A glutamate on a short helix marks this site on the killer toxin of Basidiobolus meristosporus CBS 931.73. A 94-residue minibinder meets it with two lysines and also reaches the target's neighbouring loops. All structures and binding outcomes here are computed, not measured.

Target sequence: MKASTITAGITAILSMVLLTQVDALGINCRGSSECATTGNSLNQLVAKVCSLPGGNIYGPGVRIATNCHILGGIAAFTQKTGSSISASKACSLLHELQNHGCNVCGSVPLGYPGDNDVNHGELTVNYVGNCS

Starting binder: MKYLNLSEEEKEEIREAADEFMEENPDNDEVTRASALIYGAKLFLYEDLGEDPKKYKFDVDYDEDLDRYSVRFRELDENGNPDEDADEIKIELI

Folding the sequences together gives this model.
Amino acid sequence: MKASTITAGITAILSMVLLTQVDALGINCRGSSECATTGNSLNQLVAKVCSLPGGNIYGPGVRIATNCHILGGIAAFTQKTGSSISASKACSLLHELQNHGCNVCGSVPLGYPGDNDVNHGELTVNYVGNCS
Amino acid sequence: MKYLNLSEEEKEEIREAADEFMEENPDNDEVTRASALIYGAKLFLYEDLGEDPKKYKFDVDYDEDLDRYSVRFRELDENGNPDEDADEIKIELI
Repeated sequence: MKASTITAGITAILSMVLLTQVDALGINCRGSSECATTGNSLNQLVAKVCSLPGGNIYGPGVRIATNCHILGGIAAFTQKTGSSISASKACSLLHELQNHGCNVCGSVPLGYPGDNDVNHGELTVNYVGNCS
Repeated sequence: MKYLNLSEEEKEEIREAADEFMEENPDNDEVTRASALIYGAKLFLYEDLGEDPKKYKFDVDYDEDLDRYSVRFRELDENGNPDEDADEIKIELI
């Protein structure tokens, strides 16, 4: 009876942990529904970022580069972090998005691949309407 | 909600542009019928109405019961967010 009760209690606790466990969102190709509506590509934006002087520093949320077309644009910027990023690190992380198979938009954790969790900070490529 | 009442010819122009966009991007899985219809609507606003598509936020709805797509768009505010005080405009594309 006690062994049966303990086993049932342990199983129930484990089941509740599994049910409430949320897998961290890692490197992904998510973005605005408008990402693939303009003709912009991730490759174009990666080329711009990787041409920047590698020592350039960009604060949180600052558009590192923008590719703007008549129907809309895409930009690269960090989110979910208070830290700045170098252009050389941004270039390296954007290549990880390409290798992941993203065609237009996506996000890569700042600690990728070792810390594959966007909630610990991410470099994002996403749609921007107000661009010049 | 306001409706933009297009002729059937104008709606077909949007659908044809969407079809062409999908045909031109067969390997891009981010290009879907929904995203291509937004592309077509943006192109129509730019070419036919002389509007700047970058001034609007576009979305698409699909009604499974009616097998009907609709494109909705709303002006952006000064910060680039959908303007909550502006009317949303809808085009029905079946």

Each step alters the baseline, the best design so far. Residues belong to the binder unless marked as the target's, like that glutamate, target E34.

## Step 1

D27H/L43R/L76K changes residues that only graze target N103, L71 and G129, respectively. The set is predicted to be severely damaging, and no reliable binding pose emerges. Such faint contacts do not explain the loss, though charging two leucine positions may disturb the binder's fold.

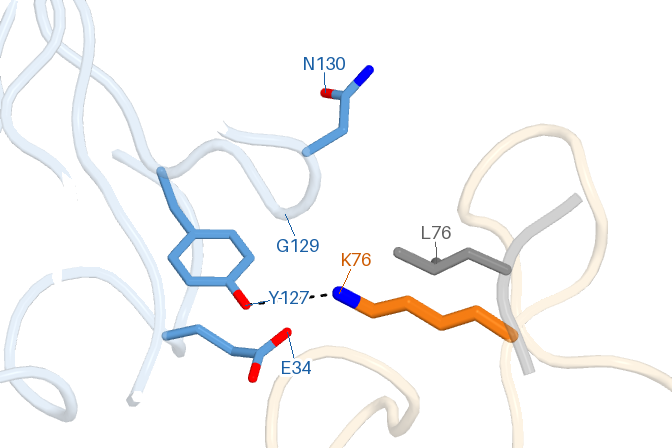
L76K near target G129 and N130, with the old side chain gray, the new one orange and target residues blue. Dashes in these pictures mark polar contacts in a single prediction; the discussion ignores those that don't recur across predictions.

## Step 2

In D29N/K54R/Y56K, K54 rests against target C68, I70 and G72, while D29 and Y56 skim target N103 and E34. The combination is predicted to be beneficial and becomes the baseline. R54 keeps target I70 and G72, and the other two remain peripheral. No new contact explains the gain, although the added net positive charge might help.

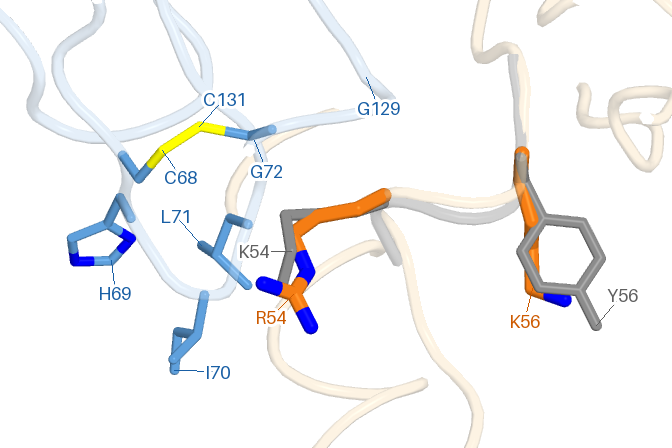
K54R and Y56K, with target C68, I70 and G72.

## Step 3

F21S/R54I/K57F replaces the ring lying on target A36 and G39, the arginine on target I70 and G72, and a lysine salt-bridged to target E34. The variant is expected to be a much weaker binder, and cannot be placed with confidence. Losing both a hydrophobic contact and a charge pair is a plausible cause.

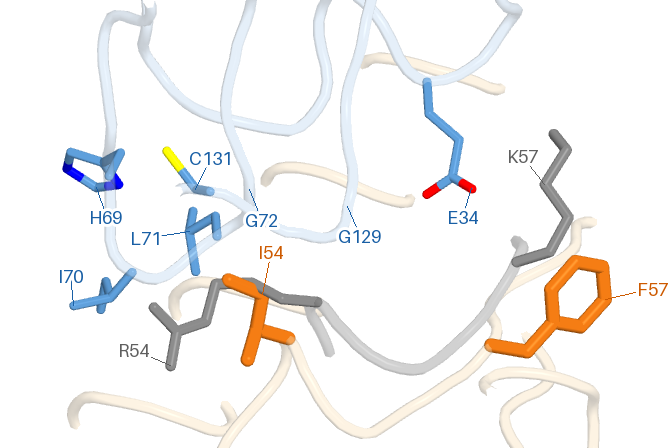
R54I and K57F, with target E34, I70 and G72.

## Step 4

Y46A/K56H alters the tyrosine covering target I70 and a lysine at the fringe of target E34. The pair is predicted to destabilize the complex. A46 just brushes target L71, and H56 stays marginal, so uncovering the hydrophobic isoleucine is the likelier cost.

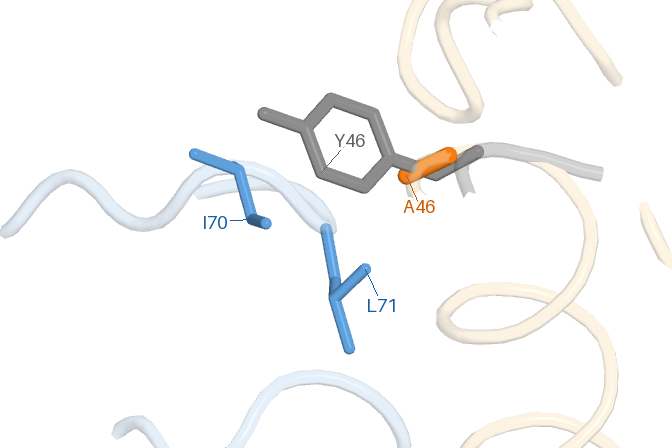
Y46A beside target I70 and L71.

## Step 5

F21A/R54M/K57E revisits the side chains meeting target A36, I70 and E34, respectively. By the model, this design is far less likely to bind, and it has no dependable pose. E57 would face a like charge on target E34, but the lost ring or arginine could matter as much.

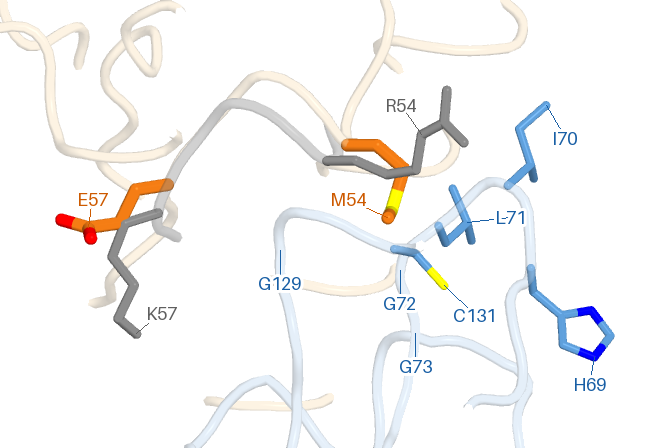
R54M and K57E, with target I70, L71 and G72.

## Step 6

E30N/P53K/R54K changes a glutamate hydrogen-bonded to the backbone of target N103 and V104, a proline against target L71, and the arginine on target I70. The effect is predicted to be strongly deleterious. N30 bonds to the backbone of target C29, V104 and C105, and N29 gains contacts nearby. However, K53 and K54 largely let go, S35 leaves target A36, and K42 loses its bond to target Y127. These losses seem to outweigh the gains.

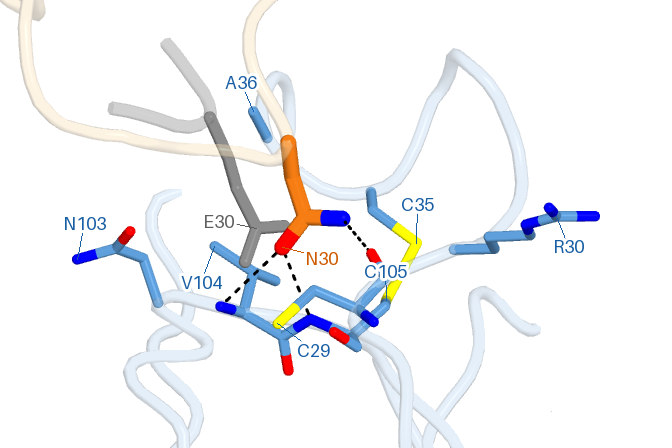
E30N among target C29, V104 and C105.

## Step 7

F21Q/I38F/F58L changes three hydrophobic residues along the target helix, at its A36, T37 and E34, respectively. This is predicted to be highly damaging. Q21 disengages, F38 hardly reaches target T37, and L58 still touches target E34 but lacks the former backbone hydrogen bond. S35 also leaves target A36, suggesting that the helix no longer sits snugly.

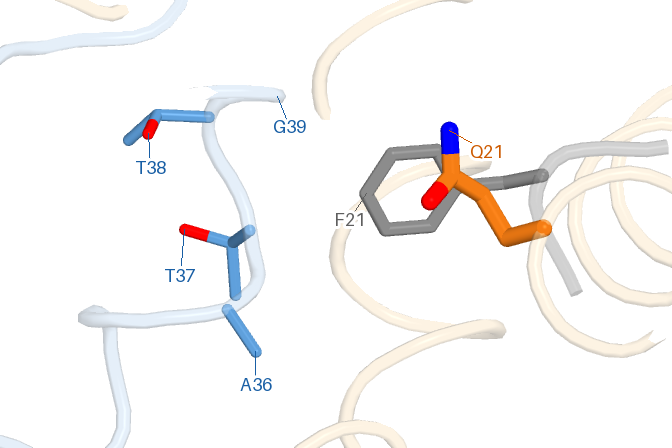
F21Q near target A36 and G39.

## Step 8

K42M/D52E/K57R involves a well-connected lysine. K42 forms a salt bridge with target E34, hydrogen-bonds to target T37, Y127 and the L71 backbone, and lies against target T37 and L71. D52 grazes target I70, and K57 pairs with target E34.

A much weaker binder is expected. M42 preserves the packing but none of the polar bonds, R57 keeps its salt bridge, and E52 makes no lasting contact. S35 and P53 also lose their hold. The missing amino group at position 42 is the leading suspect.

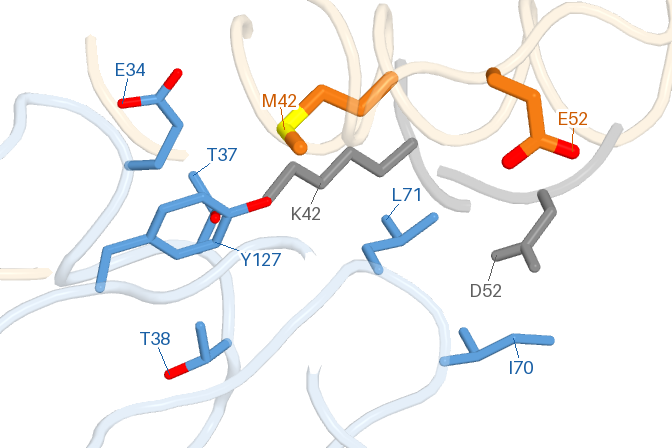
K42M and D52E, with target E34, T37, I70 and Y127.

## Step 9

E30D/K42I shortens the glutamate reaching the backbone of target N103 and V104 and replaces the lysine at target E34. The swaps are predicted to destabilize the complex greatly, leaving no credible pose. Isoleucine cannot make lysine's polar bonds, and aspartate may fall short of the loop.

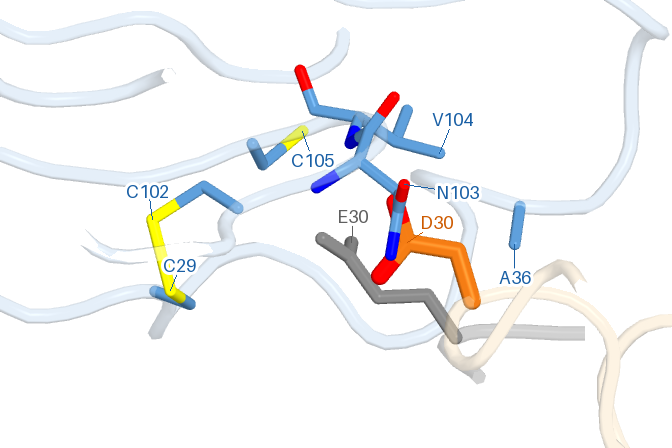
E30D, overlaid on the earlier pose, near target N103 and V104.

## Step 10

N28D/Y39Q/K42Y alters N28, which touches target N103, and two residues lying across target T37 and L71. The model finds binding far less likely and settles on no clear arrangement. Tyrosine is probably too bulky for the lysine's niche, while glutamine offers less hydrophobic surface than the ring it replaces.

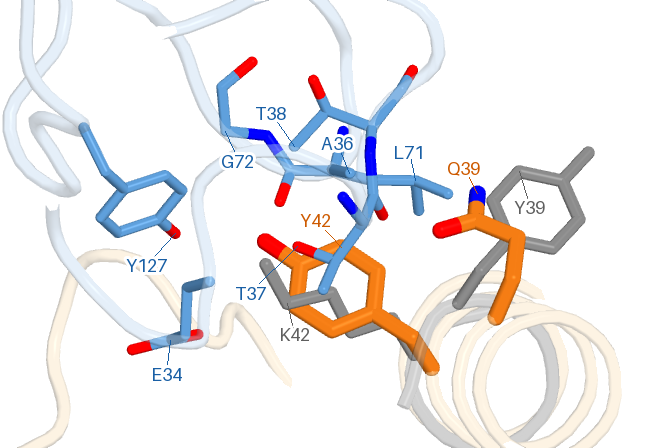
K42Y and Y39Q, overlaid on the earlier pose, with target E34, T37 and L71.

## Step 11

K42D/K57R changes both lysines paired with target E34. The result is predicted to be severely deleterious, with no trustworthy pose. Since R57 keeps the salt bridge in step 8, repulsion between D42 and the target's glutamate is the more probable cause.

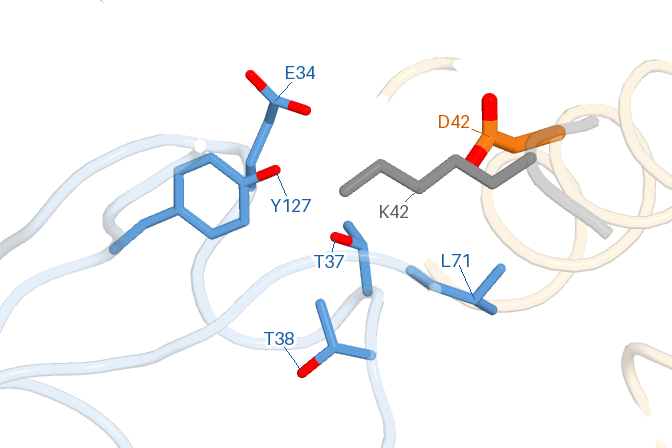
K42D, overlaid on the earlier pose, near target E34 and Y127.

## Step 12

K42R/P53I exchanges the lysine linking target E34, T37 and Y127, and the proline on target L71. This variant is expected to bind far more weakly, and its placement is uncertain. Positive charge alone may not suffice, since arginine's broad tip needs more room, but losing the rigid proline could also be responsible.

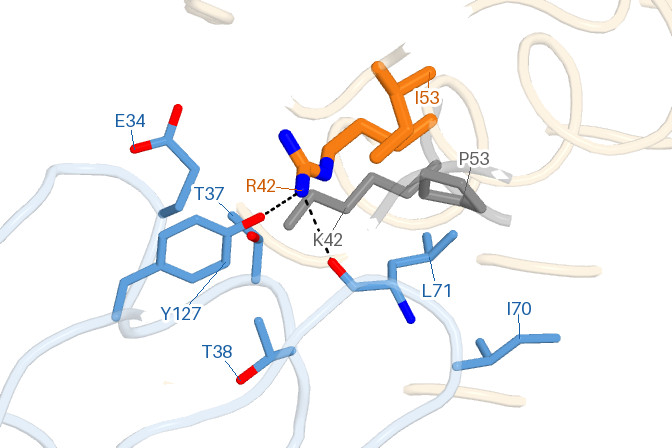
K42R and P53I, with target E34, L71 and Y127.

## Step 13

N28V/E30N changes the asparagine against target N103 and the glutamate bonded to the backbone of target N103 and V104. The pair is predicted to be advantageous and is carried forward. V28 still touches target N103, while N30 bonds to the backbone of target C29 and C105. N29 now engages target C29, G101 and N103, although S35 leaves target A36.

An amide both donates and accepts hydrogen bonds, which may suit exposed backbone. Similar contacts appear in step 6, so that loss probably stems from P53K/R54K, unless V28 makes the difference.

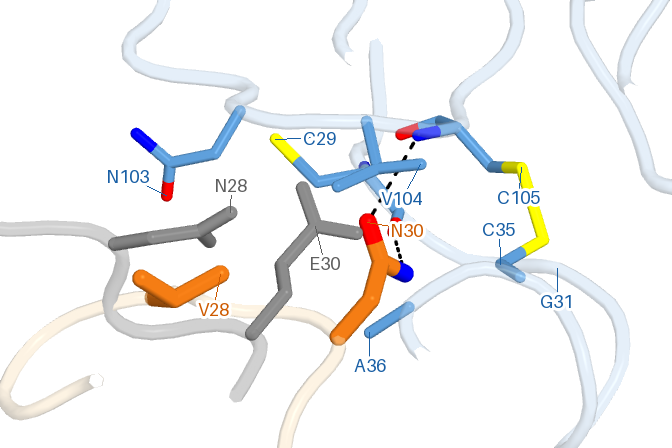
E30N and N28V, with target C29, N103 and C105.

## Step 14

N29T/E51M replaces the asparagine now meeting target C29, G101 and N103, plus a glutamate with no stable contact. The change is predicted to be very damaging. T29 only skims target N103, M51 stays unengaged, and N30 loses target C29, C35 and V104. The neighbouring loop residues appear to hold on together.

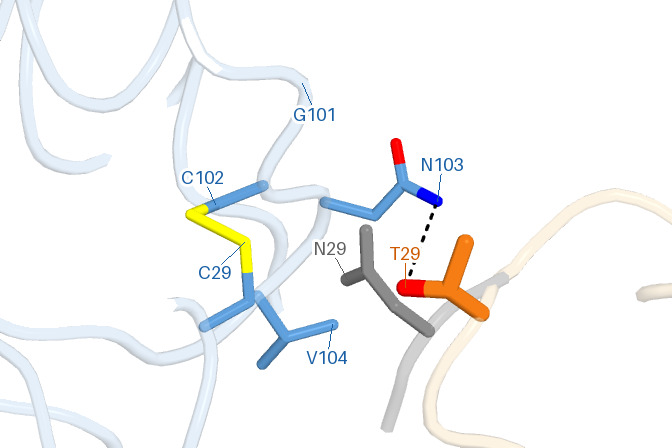
N29T near target C29, G101 and N103.

## Step 15

In Y46H/R54E/L76K, Y46 covers target I70 and L71, R54 meets target I70, G72 and N130, and L76 now rests on target G129 and N130. Binding is much less likely, by the model, and no convincing pose remains. Reduced hydrophobic cover and the charge reversal could each contribute.

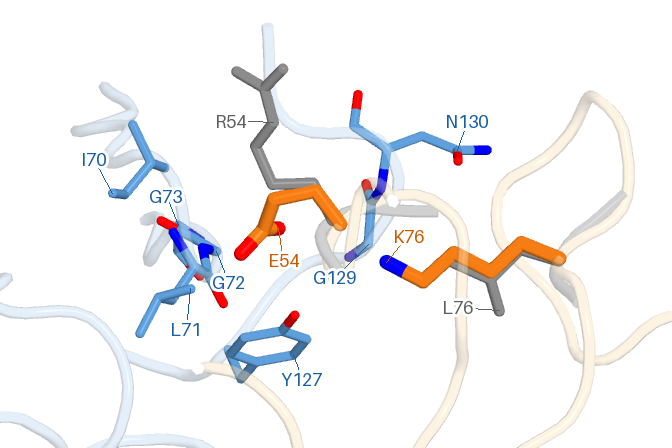
R54E and L76K, overlaid on the earlier pose, with target I70, G129 and N130.

## Step 16

N29G/R54M/G80A alters the asparagine bonded to target G101 and N103, the arginine on target I70, and a glycine brushing target N130. The trio is predicted to be strongly destabilizing, with no well-defined complex. G29 may loosen its loop, and R54M also features in the loss at step 5, but neither is tested alone.

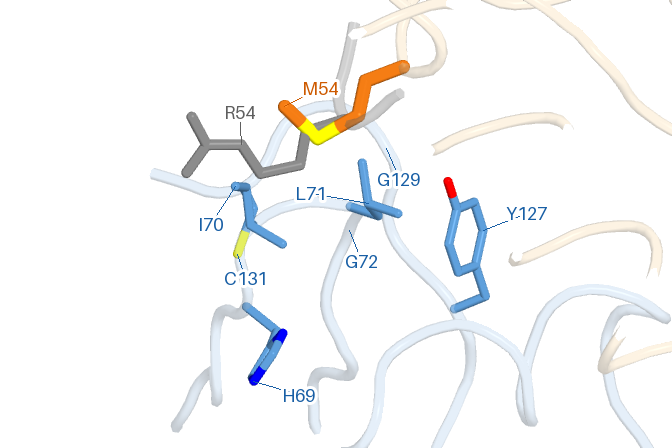
R54M near target I70, G72 and C131.

## Step 17

N29T/A34Y/N79D changes the asparagine at target C29, G101 and N103, an alanine without steady contact, and an asparagine grazing target N130. It is predicted to stabilize the complex and becomes the baseline. Here T29 lies against target C29 and hydrogen-bonds to target N103, while Y34 and D79 barely reach target S33 and N130. N30 loses target V104, and Y46 loses target L71.

The contacts do not explain the gain. The contrast with step 14 suggests that threonine's fit depends on the accompanying swaps.

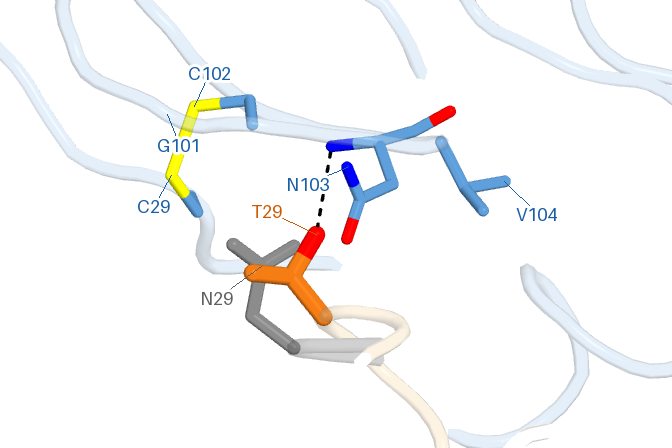
N29T with target C29, C102 and N103.

## Step 18

F21A/L43M replaces the ring on target A36 and a leucine at the edge of target L71. The pair is predicted to be highly deleterious and yields no reliable pose. Every variant lacking F21 fares badly, which points to the ring, though it never changes alone.

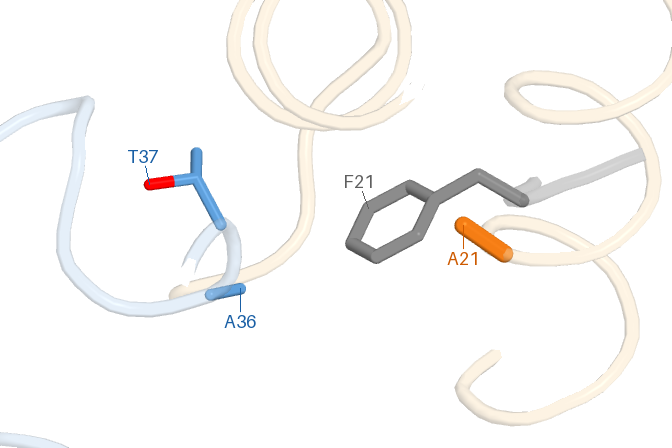
F21A beside target A36 and T37.

## What the target favors

The best design comes from step 17 and is expected to be a far stronger binder than the start, from which it differs by N28V/D29T/E30N/A34Y/K54R/Y56K/N79D.

Final binder: MKYLNLSEEEKEEIREAADEFMEENPDVTNVTRYSALIYGAKLFLYEDLGEDPRKKKFDVDYDEDLDRYSVRFRELDEDGNPDEDADEIKIELI

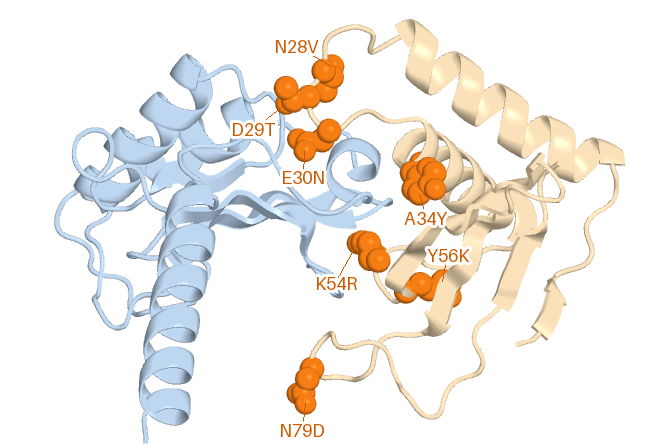
The final complex, with the target pale blue, the binder pale orange and side chains that differ from the start as orange spheres.

The predictions favor lysine at position 42, linking target E34, T37, L71 and Y127, with a second positive charge at 57. Around this polar centre they favor hydrophobic cover: F21, I38 and F58 on the target helix, and Y39, Y46 and P53 over target I70 and L71. R54 and L76 extend the interface to target N130. Along the target loop from N103 to C105, they favor valine at 28 beside compact, neutral hydrogen-bonding residues at 29 and 30.

They disfavor replacing K42, even with arginine, facing target E34 with an acid, stripping the aromatic rings, and exchanging P53, R54 or L76. Because all swaps come in groups, each of these single-position preferences remains an inference.